Side-chain swaps in a nanobody against V-type ATP synthase subunit F

The target is subunit F of the V-type ATP synthase from Ignicoccus, possibly only one domain of it. The binder is a nanobody, and residues are numbered sequentially along each chain, not by an antibody scheme.

Target sequence: MEEGKVYVITDDITCPLFRLIGASVVRTKDPEETMKALKELIKRPDVAMVMVSYDVAVGKEEEIRNLAAEISKPVITLIPGRVHKPPKLDPNKVLLRALGFG

Starting nanobody: QVQLVESGGGLVQAGGSLRLSCAASGRTSSINTMAWFRQAPGKEREFVAAVNRGGSTKYADSVKGRFTISRDNAKNTVFLQMNSLKPEDTAVYYCAASDDPALPRYDFMYQYWGQGTQVTVSS

The two are predicted to dock like this:
């Protein structure tokens, strides 16, 4: 199986860090599209990680965390949004930590 | 990075046929699935058909048996043969491309899009 693709589900396609790490971006407008996109991506054997912006996950955070705990691949993580209400963390810093850049 | 250019749209009488083409250029090595979507006035954009590099296809139920998607991998060109056209097929038809080989049906799974070509089916 081919491995290693990283996806970001977000409504903000302008974040330069996504391009820097070579992530593919799925642009969704709301949490319902986000759940559909996530369910499609977890079926792909070539996807290693899916990062989901809080901005497009409102009201679905618990469902996403539960799914992330149930499966070992892909790695699923929520990241703070850049433009909308990031509660505690800079999304660039979260992304860098997920990739091992402290 | 990838540009998609559609052609072949136009006006046709009900029961008639049209063939749409979409050529991809640029960094086409990242493309696996090419697809057609359509959007009628006042409606959401909907999936029509998709084909991946391996030649597997998927169709919306509303077009099965009437539309055929095909692809020339060497030219990175996808075609949509539309037969037995109905007035309800009237829409702007968009070509889209994705790195996902699984023939995704949702428009948000597609990274690259053409500008669209108008298809009008008169009764």
């Amino acid at each position: 199986m081919e491995e290693g693709k990283v996806y970001v589900i977000t409504d903000d396609i302008t974040c330069p860090l996504f391009r820097l790490i070579g992530a593919s971006v799925v642009r969704t407008k709301d949490p319902e599209e986000t759940m559909k996109a996530l369910k499609e991506l977890i079926k792909r054997p070539d996807v290693a990680m899916v990062m989901v912006s809080y901005d497009v996950a409102v009201g679905k955070e618990e469902e996403i965390r539960n799914l992330a705990a149930e499966i070992s691949k892909p790695v699923i993580t929520l990241i703070p949004g850049r433009v909308h209400k990031p509660p505690k963390l800079d999304p660039n810093k979260v992304l860098l930590r997920a990739l091992g850049f402290g | 990075q990838v540009q998609l250019v559609e052609s072949g749209g136009g006006l046709v009488q009900a029961g008639g046929s049209l063939r749409l083409s979409c050529a991809a250029s640029g960094r086409t090595s990242s493309i696996n699935t090419m697809a057609w979507f359509r959007q009628a006035p006042g409606k959401e954009r909907e999936f029509v058909a998709a084909v991946n590099r391996g030649g597997s296809t998927k169709y919306a139920d509303s077009v099965k048996g009437r539309f055929t998607i095909s692809r020339d991998n060497a030219k990175n060109t996808v075609f949509l043969q539309m037969n037995s056209l109905k007035p309800e097929d009237t829409a702007v038809y968009y070509c889209a491309a994705s790195d996902d080989p699984a023939l995704p049906r949702y428009d948000f799974m597609y990274q690259y899009w053409g500008q669209g070509t108008q298809v009008t089916v008169s009764s």

The site spans a target helix (Glu33 to Leu41), neighboring strands (Lys5, Tyr7, Ser24 to Arg27) and a loop (Arg44, Asp46). The nanobody meets it with CDR3, its third binding loop, where every swap below lies. All structures and binding outcomes here are predicted, not measured. Each step is compared with the working design, the best so far.

Step 1. Swapping aspartate 100 to glutamine and tyrosine 106 to tryptophan is expected to hurt binding. Asp100 forms a salt bridge with target Arg44, and Tyr106 rests against target Lys36 and Glu40. The variant has no reliable pose, and either the lost charge or the larger ring could be responsible.

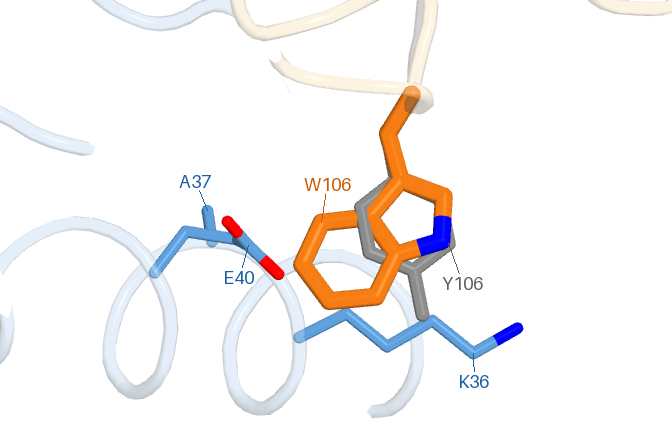
Tyrosine 106 to tryptophan, overlaid on the earlier pose near Lys36, Ala37 and Glu40, with the old side chain gray, the new one orange and target residues blue. Throughout, dashed lines are the polar contacts of just the one model drawn; a bond that most other predictions lack is treated as absent in the text.

Step 2. With aspartate 99 to tyrosine and aspartate 100 to asparagine, computed binding goes down. Asp99 pairs with the target's Lys5 and Arg44 and hydrogen-bonds to its Tyr7. Neutralizing both acids plausibly leaves this positive patch without partners, though the variant cannot be placed with confidence.

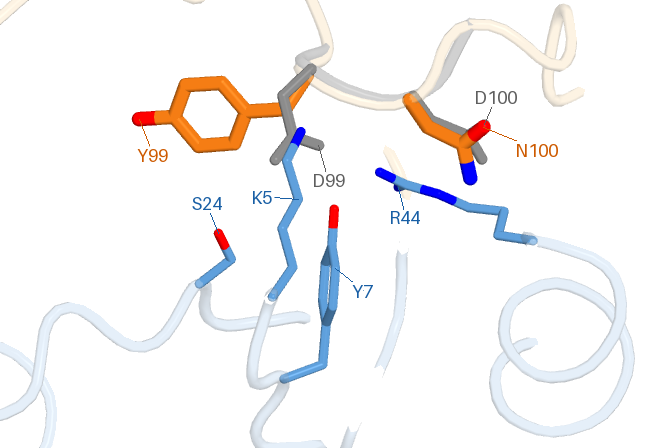
Aspartate 99 to tyrosine and aspartate 100 to asparagine, overlaid on the earlier pose near Lys5, Tyr7, Ser24 and Arg44.

Step 3. Alanine 102 to tyrosine with arginine 105 to histidine is favored by the calculation. Neither old residue holds a steady contact. Tyr102 now lies against target Arg44 and Pro45, His105 grazes target Glu40, and Asp99 gains a hydrogen bond to target Ser24. The added ring surface may help, but the swaps are not tested separately. Both enter the working design.

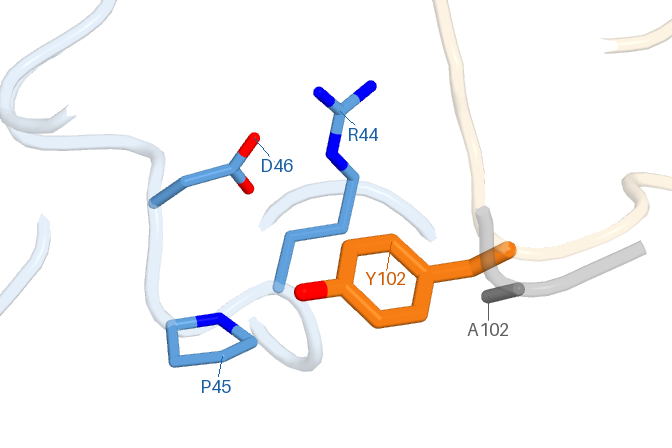
Alanine 102 to tyrosine, beside Arg44, Pro45 and Asp46.

Step 4. Computed binding goes down with tyrosine 102 to asparagine and phenylalanine 108 to isoleucine. The swaps remove one ring from target Arg44 and Pro45 and another from target Glu33, Lys36 and Ala37. No dependable pose remains to show which matters more.

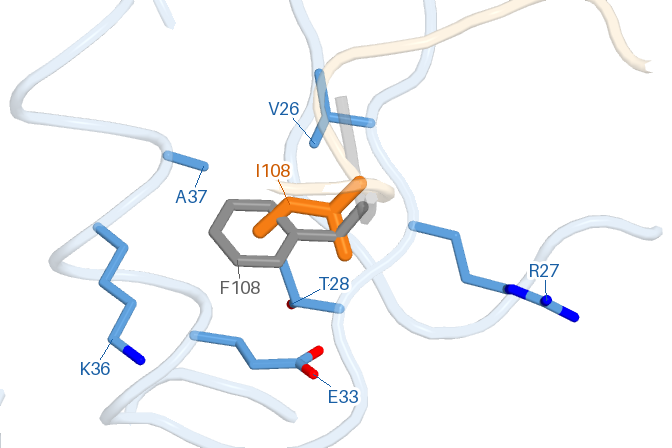
Phenylalanine 108 to isoleucine, near Val26, Glu33, Lys36 and Ala37.

Step 5. Phenylalanine 108 to leucine, alone, is strongly disfavored by the calculation. Leucine stays hydrophobic but offers the target helix no flat ring, and the placement becomes uncertain. With its present neighbors, position 108 seems to need that broader surface.

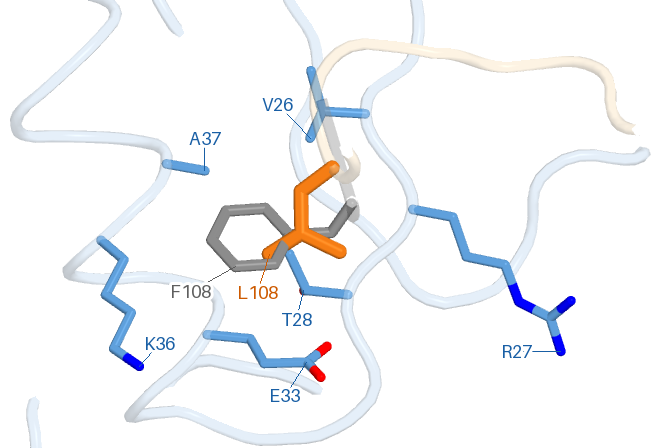
Phenylalanine 108 to leucine, near Val26, Glu33, Lys36 and Ala37.

Step 6. Aspartate 100 to glutamate sends computed binding sharply down. The charge that pairs with target Arg44 is retained, yet no convincing pose emerges. Glutamate is one carbon longer, which suggests that reach or loop geometry matters as well as charge.

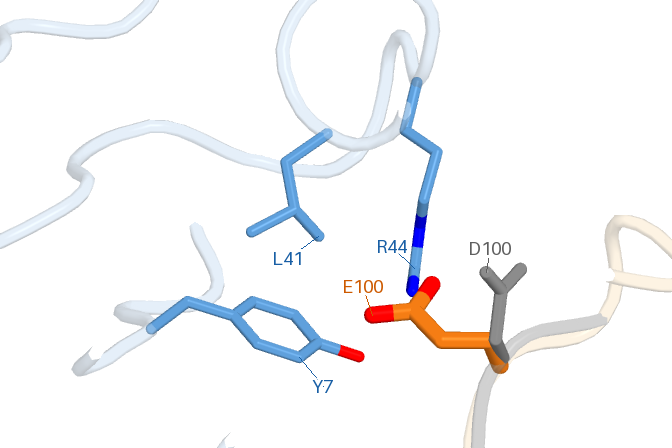
Aspartate 100 to glutamate, overlaid on the earlier pose near Tyr7, Leu41 and Arg44.

Step 7. Tyrosine 106 to leucine is expected to hurt. The ring lying along target Lys36 and Glu40 gives way to a smaller, branched group. The resulting pose is too uncertain to explain the loss.

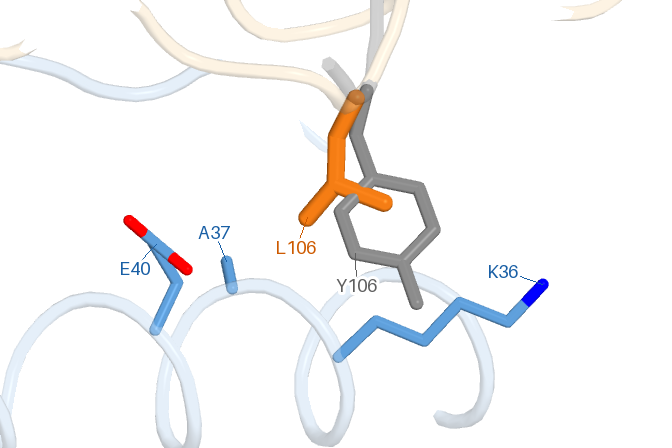
Tyrosine 106 to leucine, near Lys36, Ala37 and Glu40.

Step 8. Methionine 109 to phenylalanine makes computed binding go up, and the swap is kept. The ring retains methionine's contacts with target Val26, Ala37, Glu40 and Leu41 and also reaches Arg44, probably filling this largely hydrophobic hollow better. Tyr102 gains a hydrogen bond to target Asp46, and Phe108 a backbone hydrogen bond to target Arg27, while Asp99 lets go of target Lys5 and Tyr7.

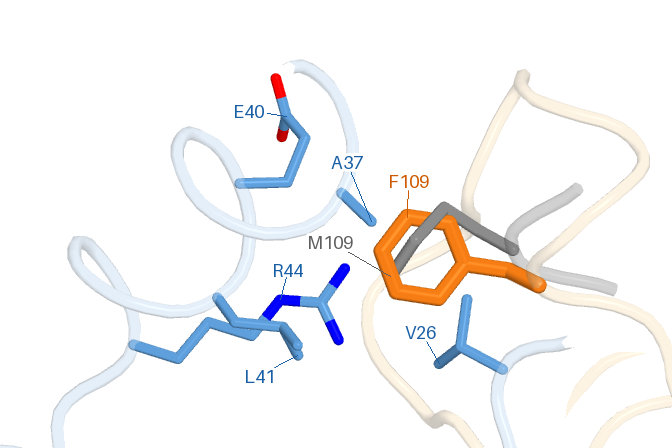
Methionine 109 to phenylalanine, among Val26, Ala37, Glu40, Leu41 and Arg44.

Step 9. The calculation strongly disfavors tyrosine 106 to serine with phenylalanine 108 to leucine. Ser106 makes a backbone hydrogen bond to target Glu40 in place of the ring's packing. Leu108 still meets the helix but loses target Val26 and the backbone bond to Arg27, and Gln111 loses its bond to target Val25. A looser hold on the strand may contribute.

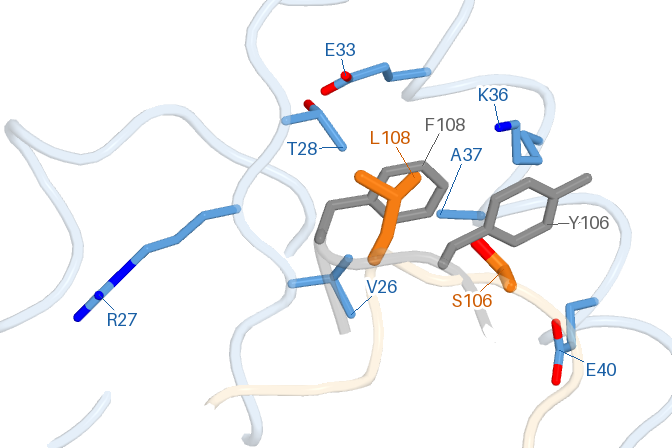
Tyrosine 106 to serine and phenylalanine 108 to leucine, near Val26, Arg27, Lys36 and Glu40.

Step 10. Tyrosine 102 to tryptophan with phenylalanine 109 to tryptophan is expected to hurt considerably. Trp102 stays on target Arg44 but trades the hydrogen bond to Asp46 for one to Glu40. Trp109 keeps target Val26, Ala37 and Leu41 while losing Glu40 and Arg44. The bonds to the target backbone at Val25 and Arg27 also go, so the bulkier rings may displace the loop.

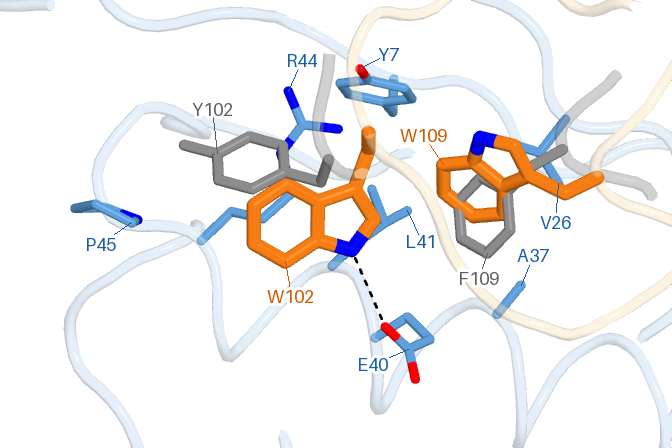
Tyrosine 102 and phenylalanine 109 each to tryptophan, near Val26, Glu40, Leu41 and Arg44.

Step 11. After tyrosine 102 to glycine and aspartate 107 to alanine, computed binding goes down steeply. Ala107 removes a like-charge approach to target Glu33, but Gly102 gives up target Arg44 and Asp46, and Phe108 loses its backbone bond. Any electrostatic relief appears to be outweighed.

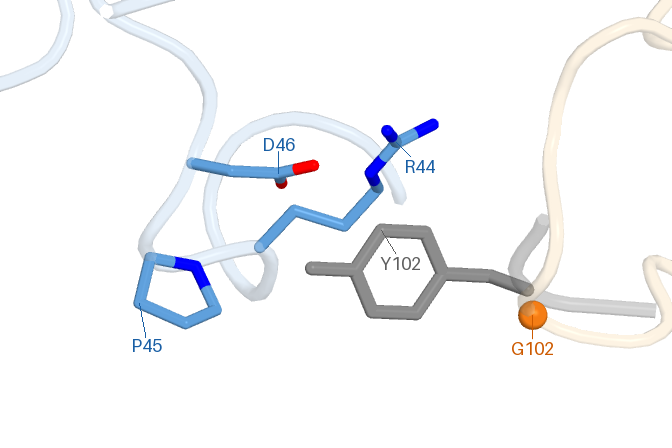
Tyrosine 102 to glycine, beside Arg44, Pro45 and Asp46.

Step 12. Aspartate 100 to glycine with phenylalanine 109 to methionine is heavily disfavored by the calculation, and no trustworthy pose results. The pair removes a salt bridge to target Arg44 and undoes step 8, so both swaps may contribute.

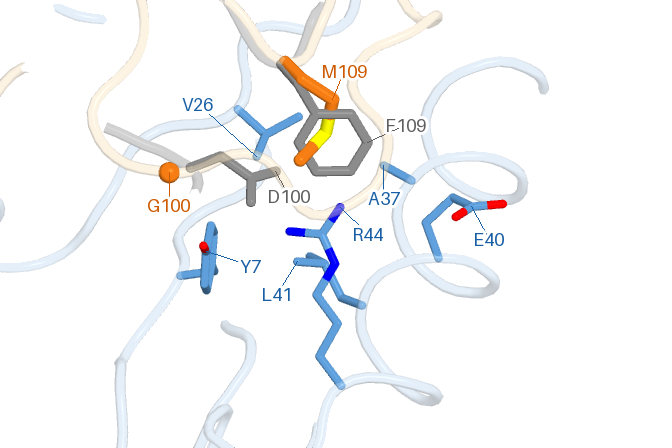
Aspartate 100 to glycine and phenylalanine 109 to methionine, overlaid on the earlier pose near Val26, Leu41 and Arg44.

Step 13. Aspartate 107 to glutamate with phenylalanine 108 to leucine is expected to hurt badly. Position 107 stays negative, where it previously sat close to target Glu33, and the ring spanning strand and helix is gone. Without a settled pose, the two effects cannot be separated.

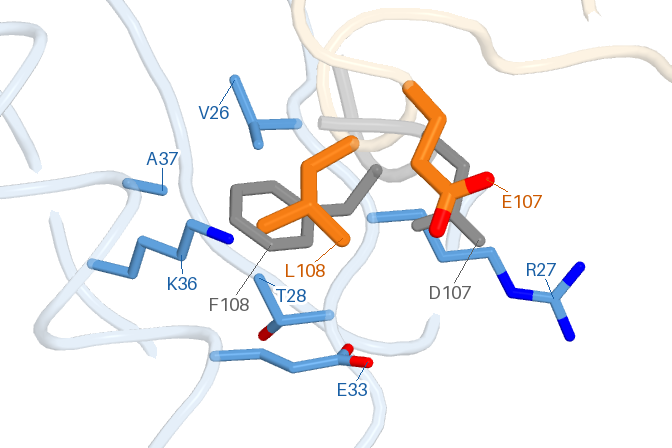
Aspartate 107 to glutamate and phenylalanine 108 to leucine, near Val26, Arg27, Glu33 and Lys36.

Step 14. Proline 101 to aspartate with proline 104 to glutamate is expected to help, and both are carried forward. The prolines only brush the target, whereas Asp101 forms a salt bridge with its Lys5 and Glu104 with its Arg44. Asp100 also gains target Lys5 and Tyr7. These pairings apparently outweigh placing the new acids near target Asp46 and Glu40, along with Tyr102's loss of Asp46 and Tyr106's loss of packing on Lys36.

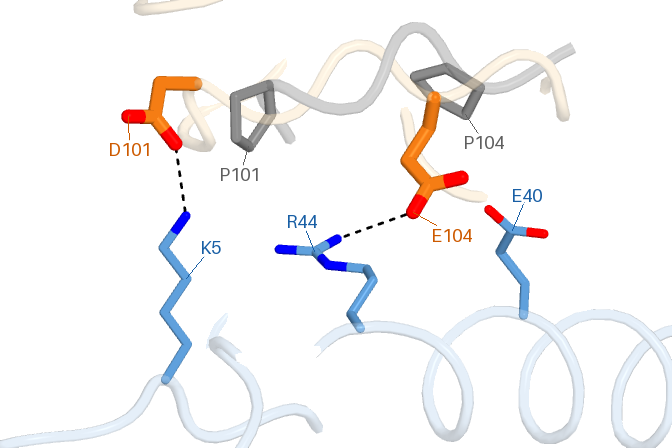
Proline 101 to aspartate and proline 104 to glutamate, near Lys5, Glu40 and Arg44.

Step 15. Computed binding goes far down with phenylalanine 109 to arginine. The ring sits among target Tyr7, Val26, Ala37, Glu40 and Leu41. Burying a charge in that mostly nonpolar setting is probably costly, and the variant finds no credible pose.

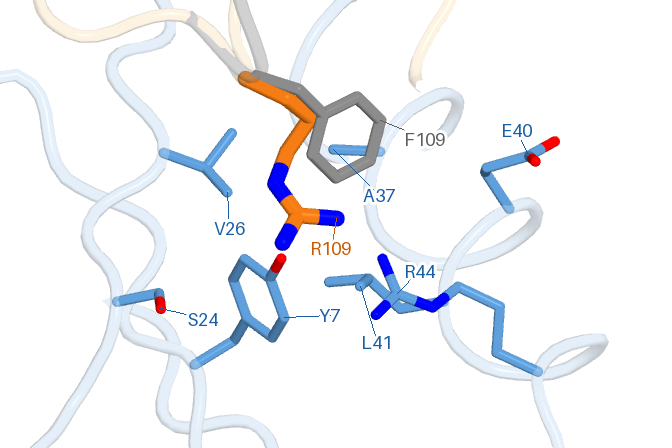
Phenylalanine 109 to arginine, overlaid on the earlier pose near Tyr7, Val26, Ala37 and Leu41.

Step 16. Phenylalanine 109 to tyrosine is strongly disfavored by the calculation. Tyr109 keeps target Tyr7, Val26 and Leu41 and hydrogen-bonds to the backbone of Ala37, but no longer packs against Ala37 or Glu40. The hollow seems to accommodate even one added hydroxyl poorly.

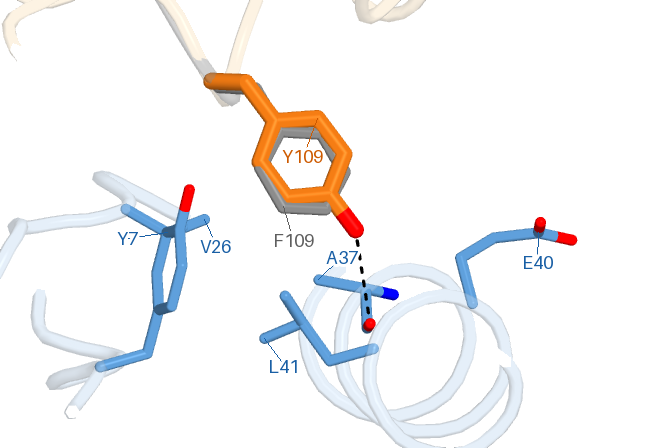
Phenylalanine 109 to tyrosine, among Tyr7, Val26, Ala37, Glu40 and Leu41.

Step 17. With tyrosine 106 to leucine and phenylalanine 108 to leucine, computed binding goes up, and both join the working design. Leu106 packs against target Lys36 and Glu40, which Tyr106 by now only skims, and Asp107 no longer crowds target Glu33. Leu108 keeps only Glu33, so the contacts explain the gain incompletely. Each swap is disfavored alone in steps 5 and 7; their pairing, or the intervening changes, may account for the reversal.

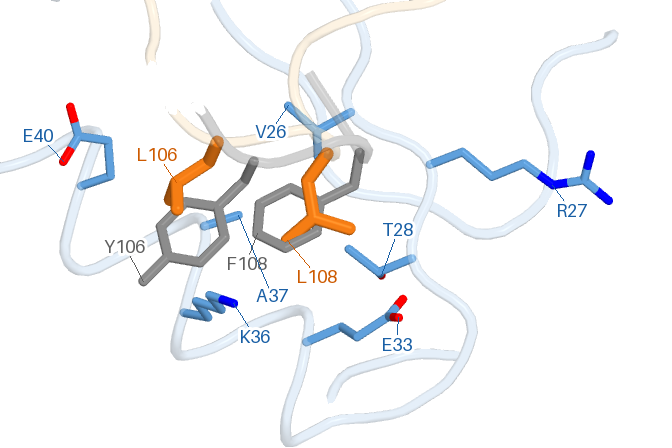
Tyrosine 106 and phenylalanine 108 each to leucine, near Val26, Glu33, Lys36 and Glu40.

Step 18. Tyrosine 102 to glutamine with leucine 108 to asparagine is expected to hurt greatly. Gln102 still lies against target Arg44, and Asn108 replaces packing with hydrogen bonds to target Glu33 and the Arg27 backbone. The contacts do not explain the drop, though polar groups pay a price for leaving water.

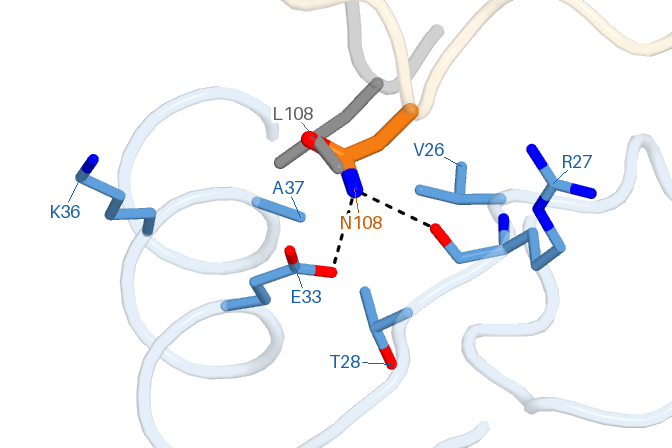
Leucine 108 to asparagine, near Val26, Arg27, Glu33 and Lys36.

The best design overall comes from step 17. It has a confidently modelled interface and is predicted to bind far better than the start. Its new residues are Asp101, Tyr102, Glu104, His105, Leu106, Leu108 and Phe109.

Final nanobody: QVQLVESGGGLVQAGGSLRLSCAASGRTSSINTMAWFRQAPGKEREFVAAVNRGGSTKYADSVKGRFTISRDNAKNTVFLQMNSLKPEDTAVYYCAASDDDYLEHLDLFYQYWGQGTQVTVSS

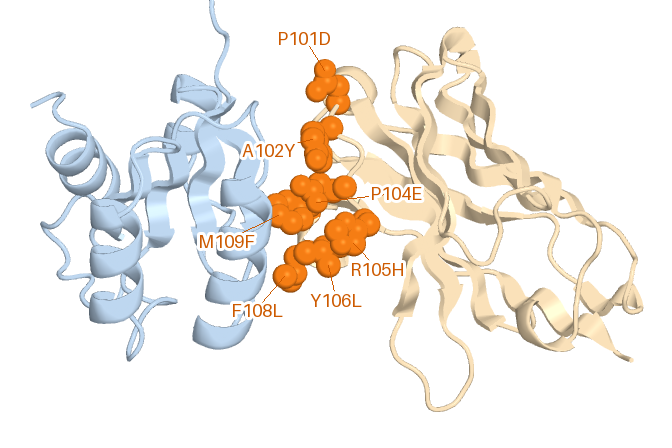
The whole final complex, with the target pale blue, the binder pale orange and side chains that differ from the start as orange spheres.

Against this target, the predictions favor a hydrophobic anchor beside a cluster of acids. Binder position 109 does best with phenylalanine, set among target Tyr7, Val26, Ala37 and Leu41. Target Lys5 and Arg44 call for negative partners, supplied by Asp100, Asp101 and Glu104, with Tyr102 also covering Arg44. Binder Asp99 and Gln111 hydrogen-bond to the strand at target Ser24 and Val25. Along the helix, positions 106 and 108 favor side chains that pack, with leucine preferred only as a pair in the late, more acidic loop.

The predictions argue against a charge or hydroxyl at 109, and against replacing Asp100, even with glutamate. Variants that replace Tyr102 or put small polar residues at 106 or 108 also fare worse, although each carries a second swap. New hydrogen bonds are no guarantee of better computed binding where packing is given up.